# Reading mutations in a minibinder against a glutaredoxin domain-containing protein

The starting design is a 69-residue minibinder, with two helices joined by a loop, and it has no reliably predicted way of sitting on its target. That target is a glutaredoxin domain-containing protein from a viral metagenome, or possibly one domain of it.

Target sequence: MEIPNPAPNEITVYSKSGCINCSKVKKLLKEKHFKFTIVDCDDFILEDKEYFLNFMKIKAGFLCKTFPMVFEDNLFIGGYEETIKYLDKILEFDETF

Starting design: LTEEEMLEMYKKFQAAIEEIVKEQAEQINYENLSKKEKKKAKKKQEKQLRRSLLRRKFRKFIEKKLKKL

Computed backbone of the complex, before any changes:
Amino acid sequence: MEIPNPAPNEITVYSKSGCINCSKVKKLLKEKHFKFTIVDCDDFILEDKEYFLNFMKIKAGFLCKTFPMVFEDNLFIGGYEETIKYLDKILEFDETF
Amino acid sequence: LTEEEMLEMYKKFQAAIEEIVKEQAEQINYENLSKKEKKKAKKKQEKQLRRSLLRRKFRKFIEKKLKKL
Repeated sequence: MEIPNPAPNEITVYSKSGCINCSKVKKLLKEKHFKFTIVDCDDFILEDKEYFLNFMKIKAGFLCKTFPMVFEDNLFIGGYEETIKYLDKILEFDETF
Repeated sequence: LTEEEMLEMYKKFQAAIEEIVKEQAEQINYENLSKKEKKKAKKKQEKQLRRSLLRRKFRKFIEKKLKKL
């Protein structure tokens, strides 16, 4: 089972079932009109959790076990709290420039 | 725009990029890396984010022009 790479030129949210912050990030992205894709990781985790975590370690640059795992393009942003802060800065940046 | 106004805008633009880059790099926890590896990873992250912000501005500029057509 091939795990999708972060999508170019948009936000990618690696998500799992039962993740409250994953739902919050999805709502935040919709409300602020950001282009995003959700990657449902349940089947990847079920098939081979160690392989999945290593894949994400390569993409994020460190071992990350906390969902959601949010990327913009191929750049790791963080989880829910980091995404809030990042999007606020990006929106201010877009409004100024 | 005058040359002076363009230079001032460029300086503000670069300052805003560096602020975002520094704050984002500080948020990421590189727990399983040595101090040397953390420094290298942080610089790589900062370089990638700078590039991403520049691409984002270019993309927004293109989108604005397409809307006017």

Every structure and effect on binding here is a computed estimate, and none has been measured. Each design is made from, and compared with, the best one so far, called the reference. Mutations always refer to binder residues.

## 1. Gln24→His

Consider Gln24→His, in the first helix. Does it raise, lower, or preserve predicted binding to the target?

It raises it. The binder now settles into a definite position, with His24 against the target's Ile77 and Tyr86. A flat, fairly rigid ring plausibly fits these aliphatic and aromatic surfaces better than a flexible amide, although the uncertain starting position leaves no glutamine contacts to compare. This design becomes the reference.

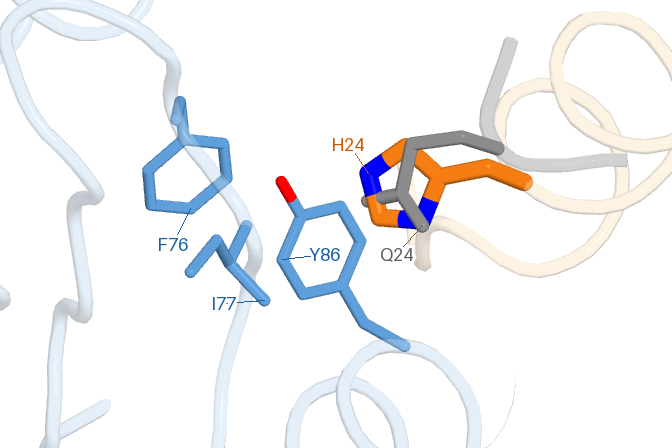
Gln24→His beside the target's Phe76, Ile77 and Tyr86, with the old side chain in gray, the new one in orange and target residues in blue. Dashes in these pictures mark polar contacts in a single prediction; only those that persist from model to model count as bonds in the text.

## 2. Phe58→Val

Assuming the Phe58→Val variant were built, would it be expected to beat the reference at binding the target?

Probably not; they would be about even. Neither side chain makes lasting contact with the target from this spot on the second helix, which probably explains why losing a large aromatic ring matters so little. Phe58 stays.

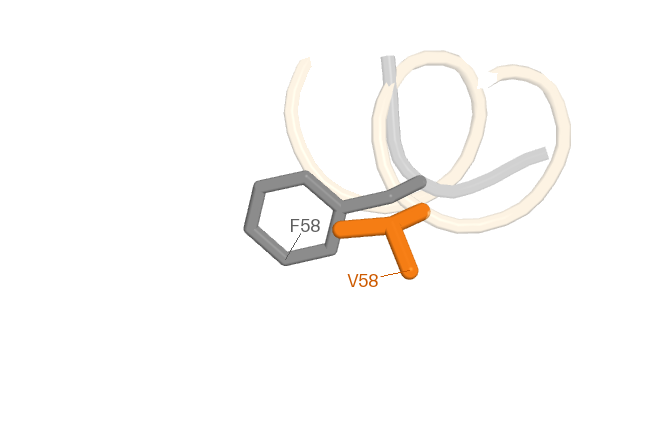
Phe58→Val, with no target residue close enough to be drawn.

## 3. Phe13→Met

True or false: with Phe13→Met, the binder is no longer predicted to bind as well as the reference.

False; it is predicted to bind better. Both side chains reach from the first helix to the target's Phe93 and Phe97. With methionine in place, the binder's Met9 also meets Phe97, while its Gln27 loses touch with the target's Glu82, including a backbone hydrogen bond. Methionine is hydrophobic but flexible, so it may mould around the target's rings more easily than another rigid ring can. Met13 is carried forward.

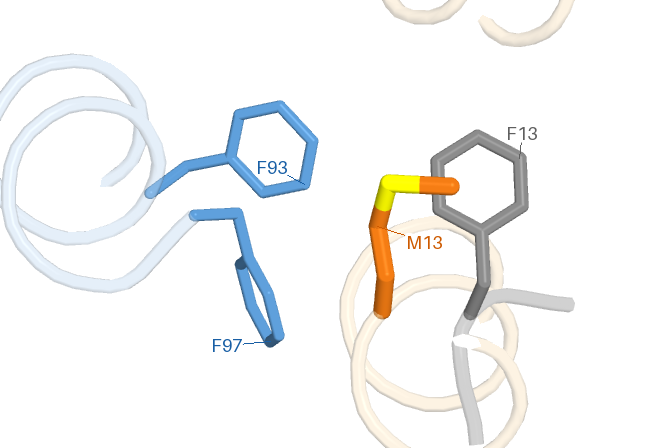
Phe13→Met beside the target's Phe93 and Phe97.

## 4. Ile28→Thr

Consider Ile28→Thr, in the loop. Does modelled binding rise, fall, or hold?

It falls sharply. Ile28 rests against the target's Phe62, whereas the threonine variant cannot be placed on the target with any certainty. Threonine keeps the branched shape but is smaller and carries a hydroxyl, which suggests that this position needs a substantial nonpolar surface to cover the aromatic ring. The reference keeps Ile28.

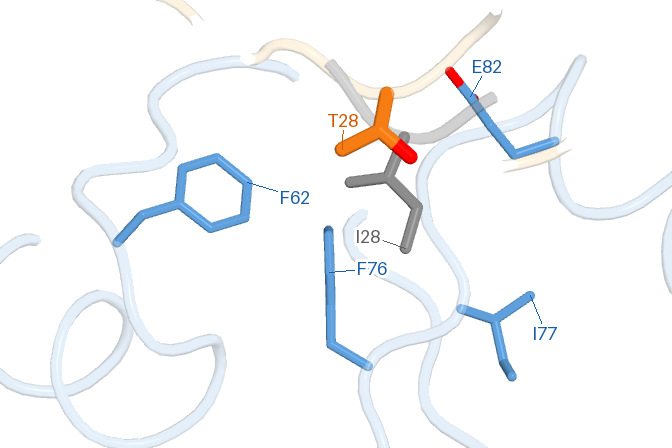
Ile28→Thr, with the variant laid onto the earlier design's pose, near the target's Phe62, Phe76, Ile77 and Glu82.

## 5. Glu31→Leu

If the Glu31→Leu variant were made, would its predicted binding surpass that of the reference?

Probably not; the two come out level. In the loop, Glu31 hydrogen-bonds to the target's Thr66, while leucine leans on the target's Phe62 instead, and the binder's Tyr30 loses its contact with that ring. The binder's Gln27 also moves from the target's Lys85 to Glu82 and the backbone of Ile77, and His24 switches its hydrogen bond from the backbone of the target's Ile77 to that of Phe76. Gains and losses appear to cancel, and Glu31 is retained.

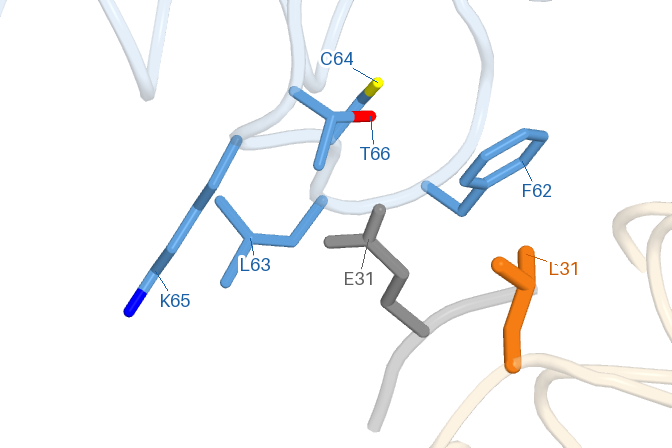
Glu31→Leu beside the target's stretch from Phe62 to Thr66.

## 6. Glu23→Val

True or false: Glu23→Val leaves the binder with weaker predicted binding than the reference.

True, and by a wide margin. Glu23, in the first helix, lies against the target's Lys89, but with valine the binder has no dependable position at all. Glutamate offers both reach and a negative charge to complement the lysine. Valine offers neither and is also less suited to a helix, and any of these differences could contribute. The mutation is dropped.

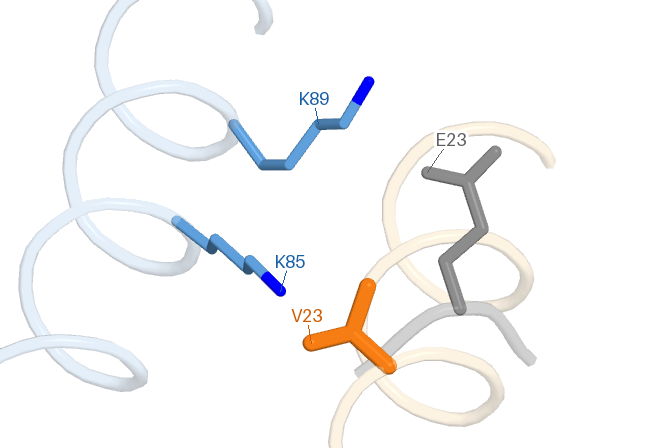
Glu23→Val near the target's Lys85 and Lys89.

## 7. Leu53→Phe

Consider Leu53→Phe, in the second helix. Is it predicted to strengthen, weaken, or preserve binding?

It is predicted to weaken it greatly. Leu53 only grazes the target's Ile90 and Phe93, while phenylalanine presses against both and against Lys89. However, the whole binder shifts. Its Lys12 and Met13 lose the target's Phe97, and its Ala16 loses Phe93. New contacts from the binder's Glu8, Met9 and Lys12, to the target's Phe97, Phe93 and Thr96 respectively, evidently do not compensate.

The larger ring seems to act as a wedge, improving its own contact while displacing the first helix. Leu53 stays.

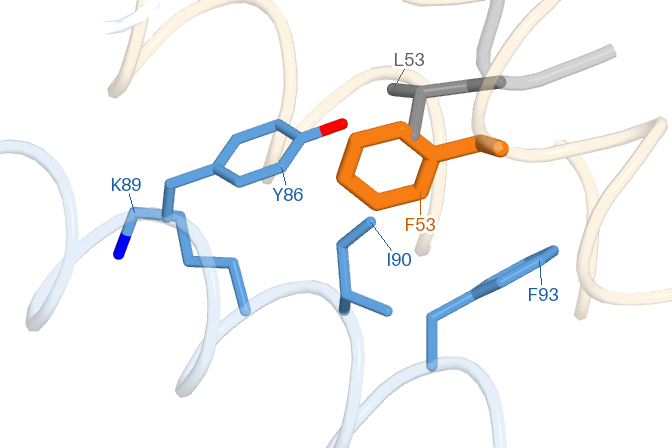
Leu53→Phe among the target's Tyr86, Lys89, Ile90 and Phe93.

## 8. Leu49→Val

Assuming the Leu49→Val variant were built, would it be expected to outdo the reference?

Probably not; its predicted binding falls far short. Leu49 extends from the second helix to the target's Leu75 and Tyr86, and with valine the binding position becomes uncertain. Valine is hydrophobic too, but it is shorter and branches next to the backbone, so it may fail to reach this patch or may unsettle the helix. Leu49 is kept.

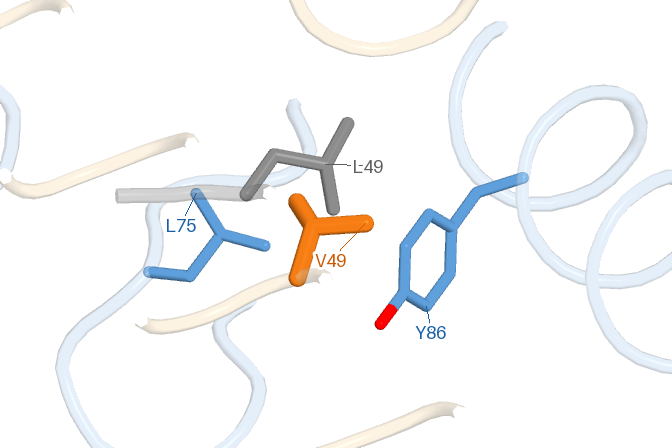
Leu49→Val beside the target's Leu75 and Tyr86.

## 9. Glu23→Leu, Asn29→Ser and Glu31→Asn

True or false: with Glu23→Leu, Asn29→Ser and Glu31→Asn together, predicted binding no longer matches the reference.

True; it is much weaker. In the reference, Glu23 meets the target's Lys89, while in the loop Asn29 brushes the target's Phe62 and Glu82 and Glu31 hydrogen-bonds to Thr66. The variant has no trustworthy placement.

No mutation can be singled out, though losing Glu23 is a reasonable suspect because valine there was also very costly. Leucine suits helices, so the missing charge would be an explanation common to both designs. None of these mutations is kept.

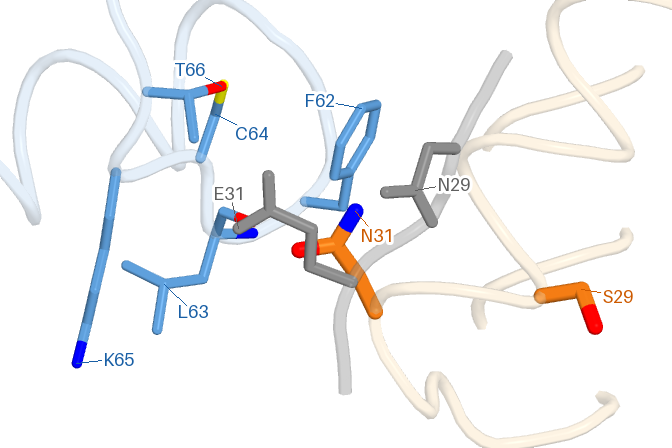
Glu31→Asn and Asn29→Ser near the target's stretch from Phe62 to Thr66.

## 10. Gln27→Ser

Consider Gln27→Ser, at the end of the first helix. Does it raise, lower, or preserve computed binding?

It preserves it. Gln27 lies along the target's Lys85, whereas the short serine just skims the target's Glu82. Glutamine's contact thus seems to contribute little. With no clear gain, the reference is unchanged.

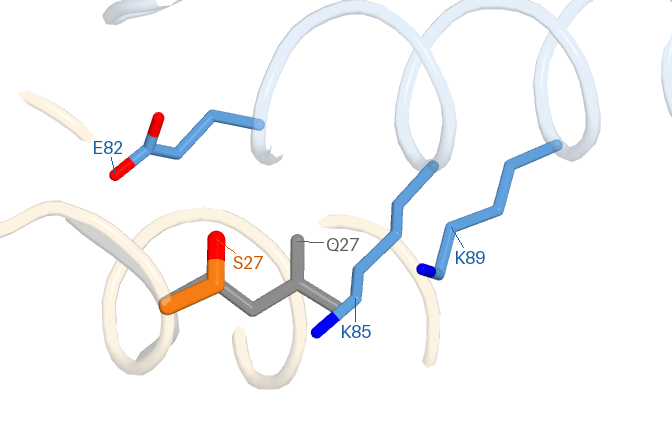
Gln27→Ser near the target's Glu82, Lys85 and Lys89.

## 11. Lys44→Arg

Would a binder carrying Lys44→Arg be expected to beat the reference at binding the target?

Most likely, yes. Lys44, in the second helix, has no persistent partner on the target. Arginine hydrogen-bonds to the backbone of the target's Ala60 and lies against Gly61. Elsewhere, the binder's Gln27 regains its contact and backbone hydrogen bond with the target's Glu82, and its Ile28 reaches the target's Phe76.

Both side chains are positive, so the benefit probably comes from arginine's longer reach and flat guanidinium group, which readily donates hydrogen bonds to backbone oxygens. This design is the new reference.

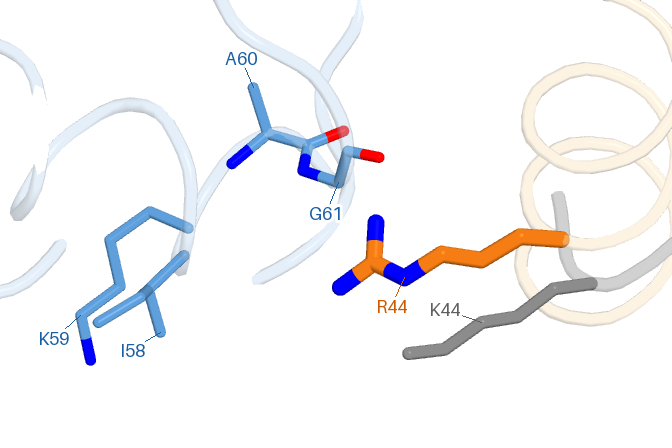
Lys44→Arg beside the target's Ile58, Lys59, Ala60 and Gly61.

## 12. Ala16→Lys

True or false: Ala16→Lys makes the binder's predicted hold on the target weaker than the reference's.

False; it is predicted to bind about as well. Ala16, in the first helix, touches the target's Phe93 and Phe97, and lysine keeps only Phe97. The binder's His24 again trades the backbone of the target's Ile77 for that of Phe76. Lysine's hydrocarbon stem may supply enough nonpolar contact while its charged tip stays in water. Ala16 remains.

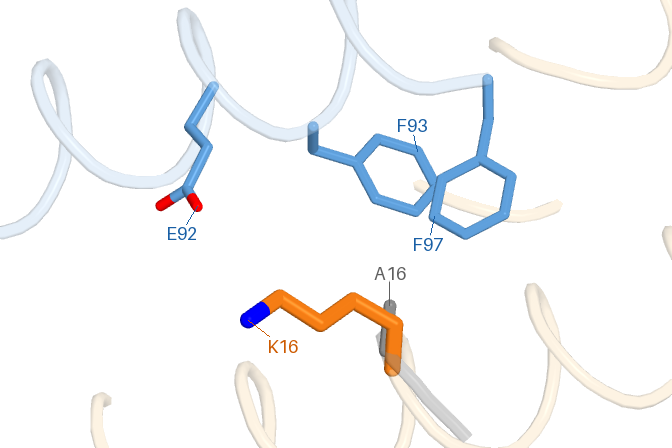
Ala16→Lys near the target's Glu92, Phe93 and Phe97.

## 13. Gln48→Lys

Consider Gln48→Lys, in the second helix. Does predicted binding go up, go down, or stay level?

It goes down. Lysine makes fuller contact with the target's Leu75 than the glancing Gln48 does, but other contacts change. The binder's Arg44 moves its hydrogen bond from the backbone of the target's Ala60 to that of Gly61, Glu31 loses the target's Cys64, and His24 makes the same backbone switch as before.

Repulsion from the binder's Arg44, one helical turn away, or from the target's nearby Lys59 is a possible cause, but the contacts do not settle it. Gln48 is retained.

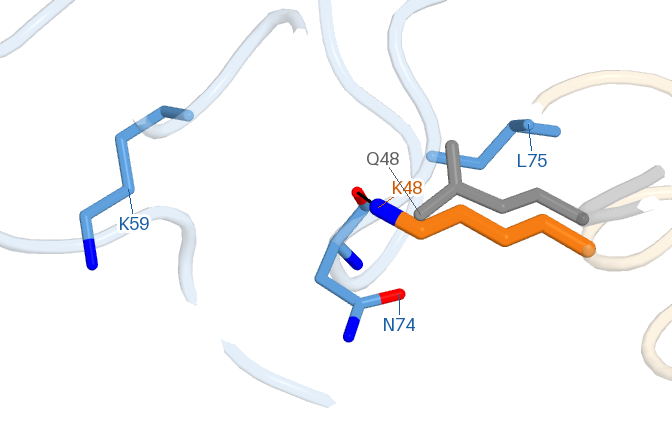
Gln48→Lys near the target's Lys59, Asn74 and Leu75.

## 14. Gln27→Ser, Ile28→Leu and Lys57→Arg

Assuming a variant with Gln27→Ser, Ile28→Leu and Lys57→Arg were built, would it be expected to bind better than the reference?

Most likely, yes. Ser27 gives up glutamine's hydrogen bond to the backbone of the target's Glu82 and its contact with Lys85, staying only lightly against Glu82. Leu28 covers the target's Phe62 and Phe76, as isoleucine did. In the second helix, Arg57 keeps lysine's contacts with the target's Phe93 and Phe97 but loses the hydrogen bond to the Phe97 backbone.

In the binder's loop, Asn32 now meets the target's Leu63 and Lys65, while Glu31 lets go of Cys64 and the Lys65 backbone. His24 switches to the backbone of the target's Phe76.

Leucine may seat the loop better, and arginine may lie better against aromatic rings, but neither is tested alone. Ser27 by itself made no clear difference in an earlier reference. The credit therefore belongs to the combination, which is carried forward.

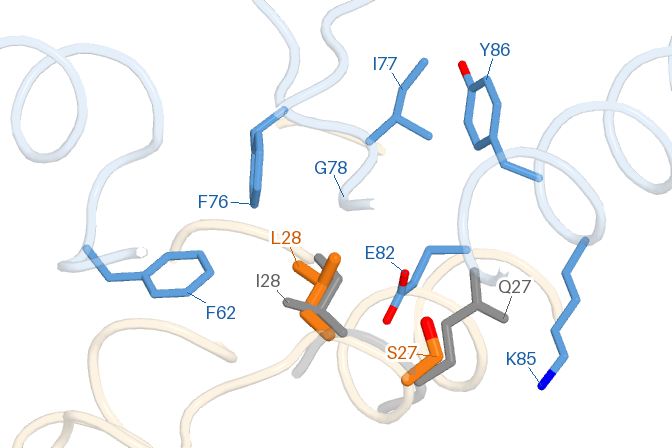
Ile28→Leu and Gln27→Ser near the target's Phe62, Phe76, Ile77, Glu82 and Lys85.

## 15. Gln14→Met

True or false: with Gln14→Met, the binder is expected to bind less well than the reference.

False; predicted binding is about the same. Although it is next to Met13 in the first helix, position 14 does not consistently touch the target with either side chain. The added hydrophobic surface apparently has nothing on the target to cover, and Gln14 stays.

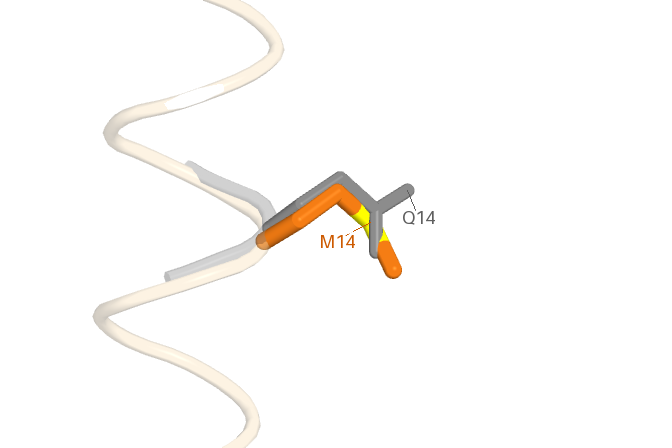
Gln14→Met, with no target residue near enough to be drawn.

## 16. Lys12→Gln

Consider Lys12→Gln, in the first helix. Does it raise, lower, or preserve predicted binding?

It preserves it. Both side chains rest against the target's Phe97, suggesting that this contact depends more on the side chain's stem than on a positive charge. The reference keeps Lys12.

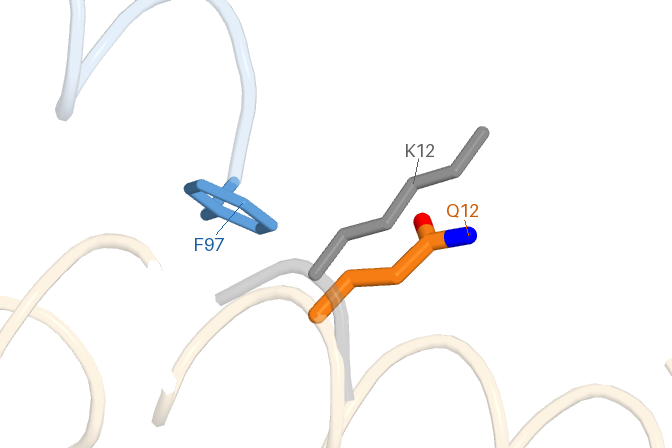
Lys12→Gln beside the target's Phe97.

## What the predictions favor

The best design overall is design 14, which carries Phe13→Met, Gln24→His, Gln27→Ser, Ile28→Leu, Lys44→Arg and Lys57→Arg. It is predicted to bind far better than the start, with a confidently modelled interface.

Final design: LTEEEMLEMYKKMQAAIEEIVKEHAESLNYENLSKKEKKKAKKRQEKQLRRSLLRRRFRKFIEKKLKKL

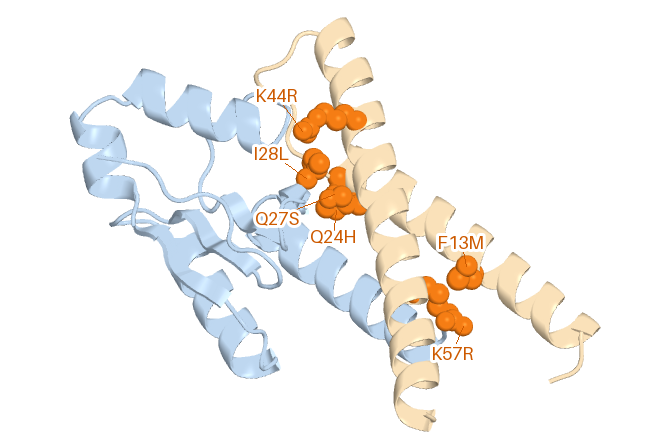
The whole final complex, with the target in pale blue, the binder in pale orange and side chains that differ from the start as orange spheres.

The predictions favor covering the target's aromatic patches with side chains that fit without crowding. At the target's Phe93 and Phe97, the binder's flexible Met13 is preferred to phenylalanine, and it is joined there by Met9, Ile17, Ile20, Leu53 and Arg57. The target's Phe62 and Phe76 favor a sizeable nonpolar residue, leucine or isoleucine, at binder position 28, with the binder's Tyr30, Leu33 and Ala41 also covering Phe62. Between these patches, the binder's His24 sets a ring against the target's Ile77 and hydrogen-bonds to the neighboring backbone, while Leu49 supplies the reach to meet the target's Leu75.

Around this core, the predictions favor polar groups with definite partners. The binder's Glu23 forms a salt bridge with the target's Lys89, and its Arg44 and Gln45 hydrogen-bond to the backbone of the target's Ala60. The binder's Arg56 pairs with the target's Glu72 and Asp94, and its Lys60 bonds to the backbone of Asp94 and Phe97, although neither binder position is varied here.

Binder positions 12, 14, 16, 27, 31 and 58 tolerate the single mutations tried. The changes to avoid are removing the acid at 23, placing a small polar residue at 28, adding a lysine at 48, shortening the leucine at 49, and putting a bulky ring at 53.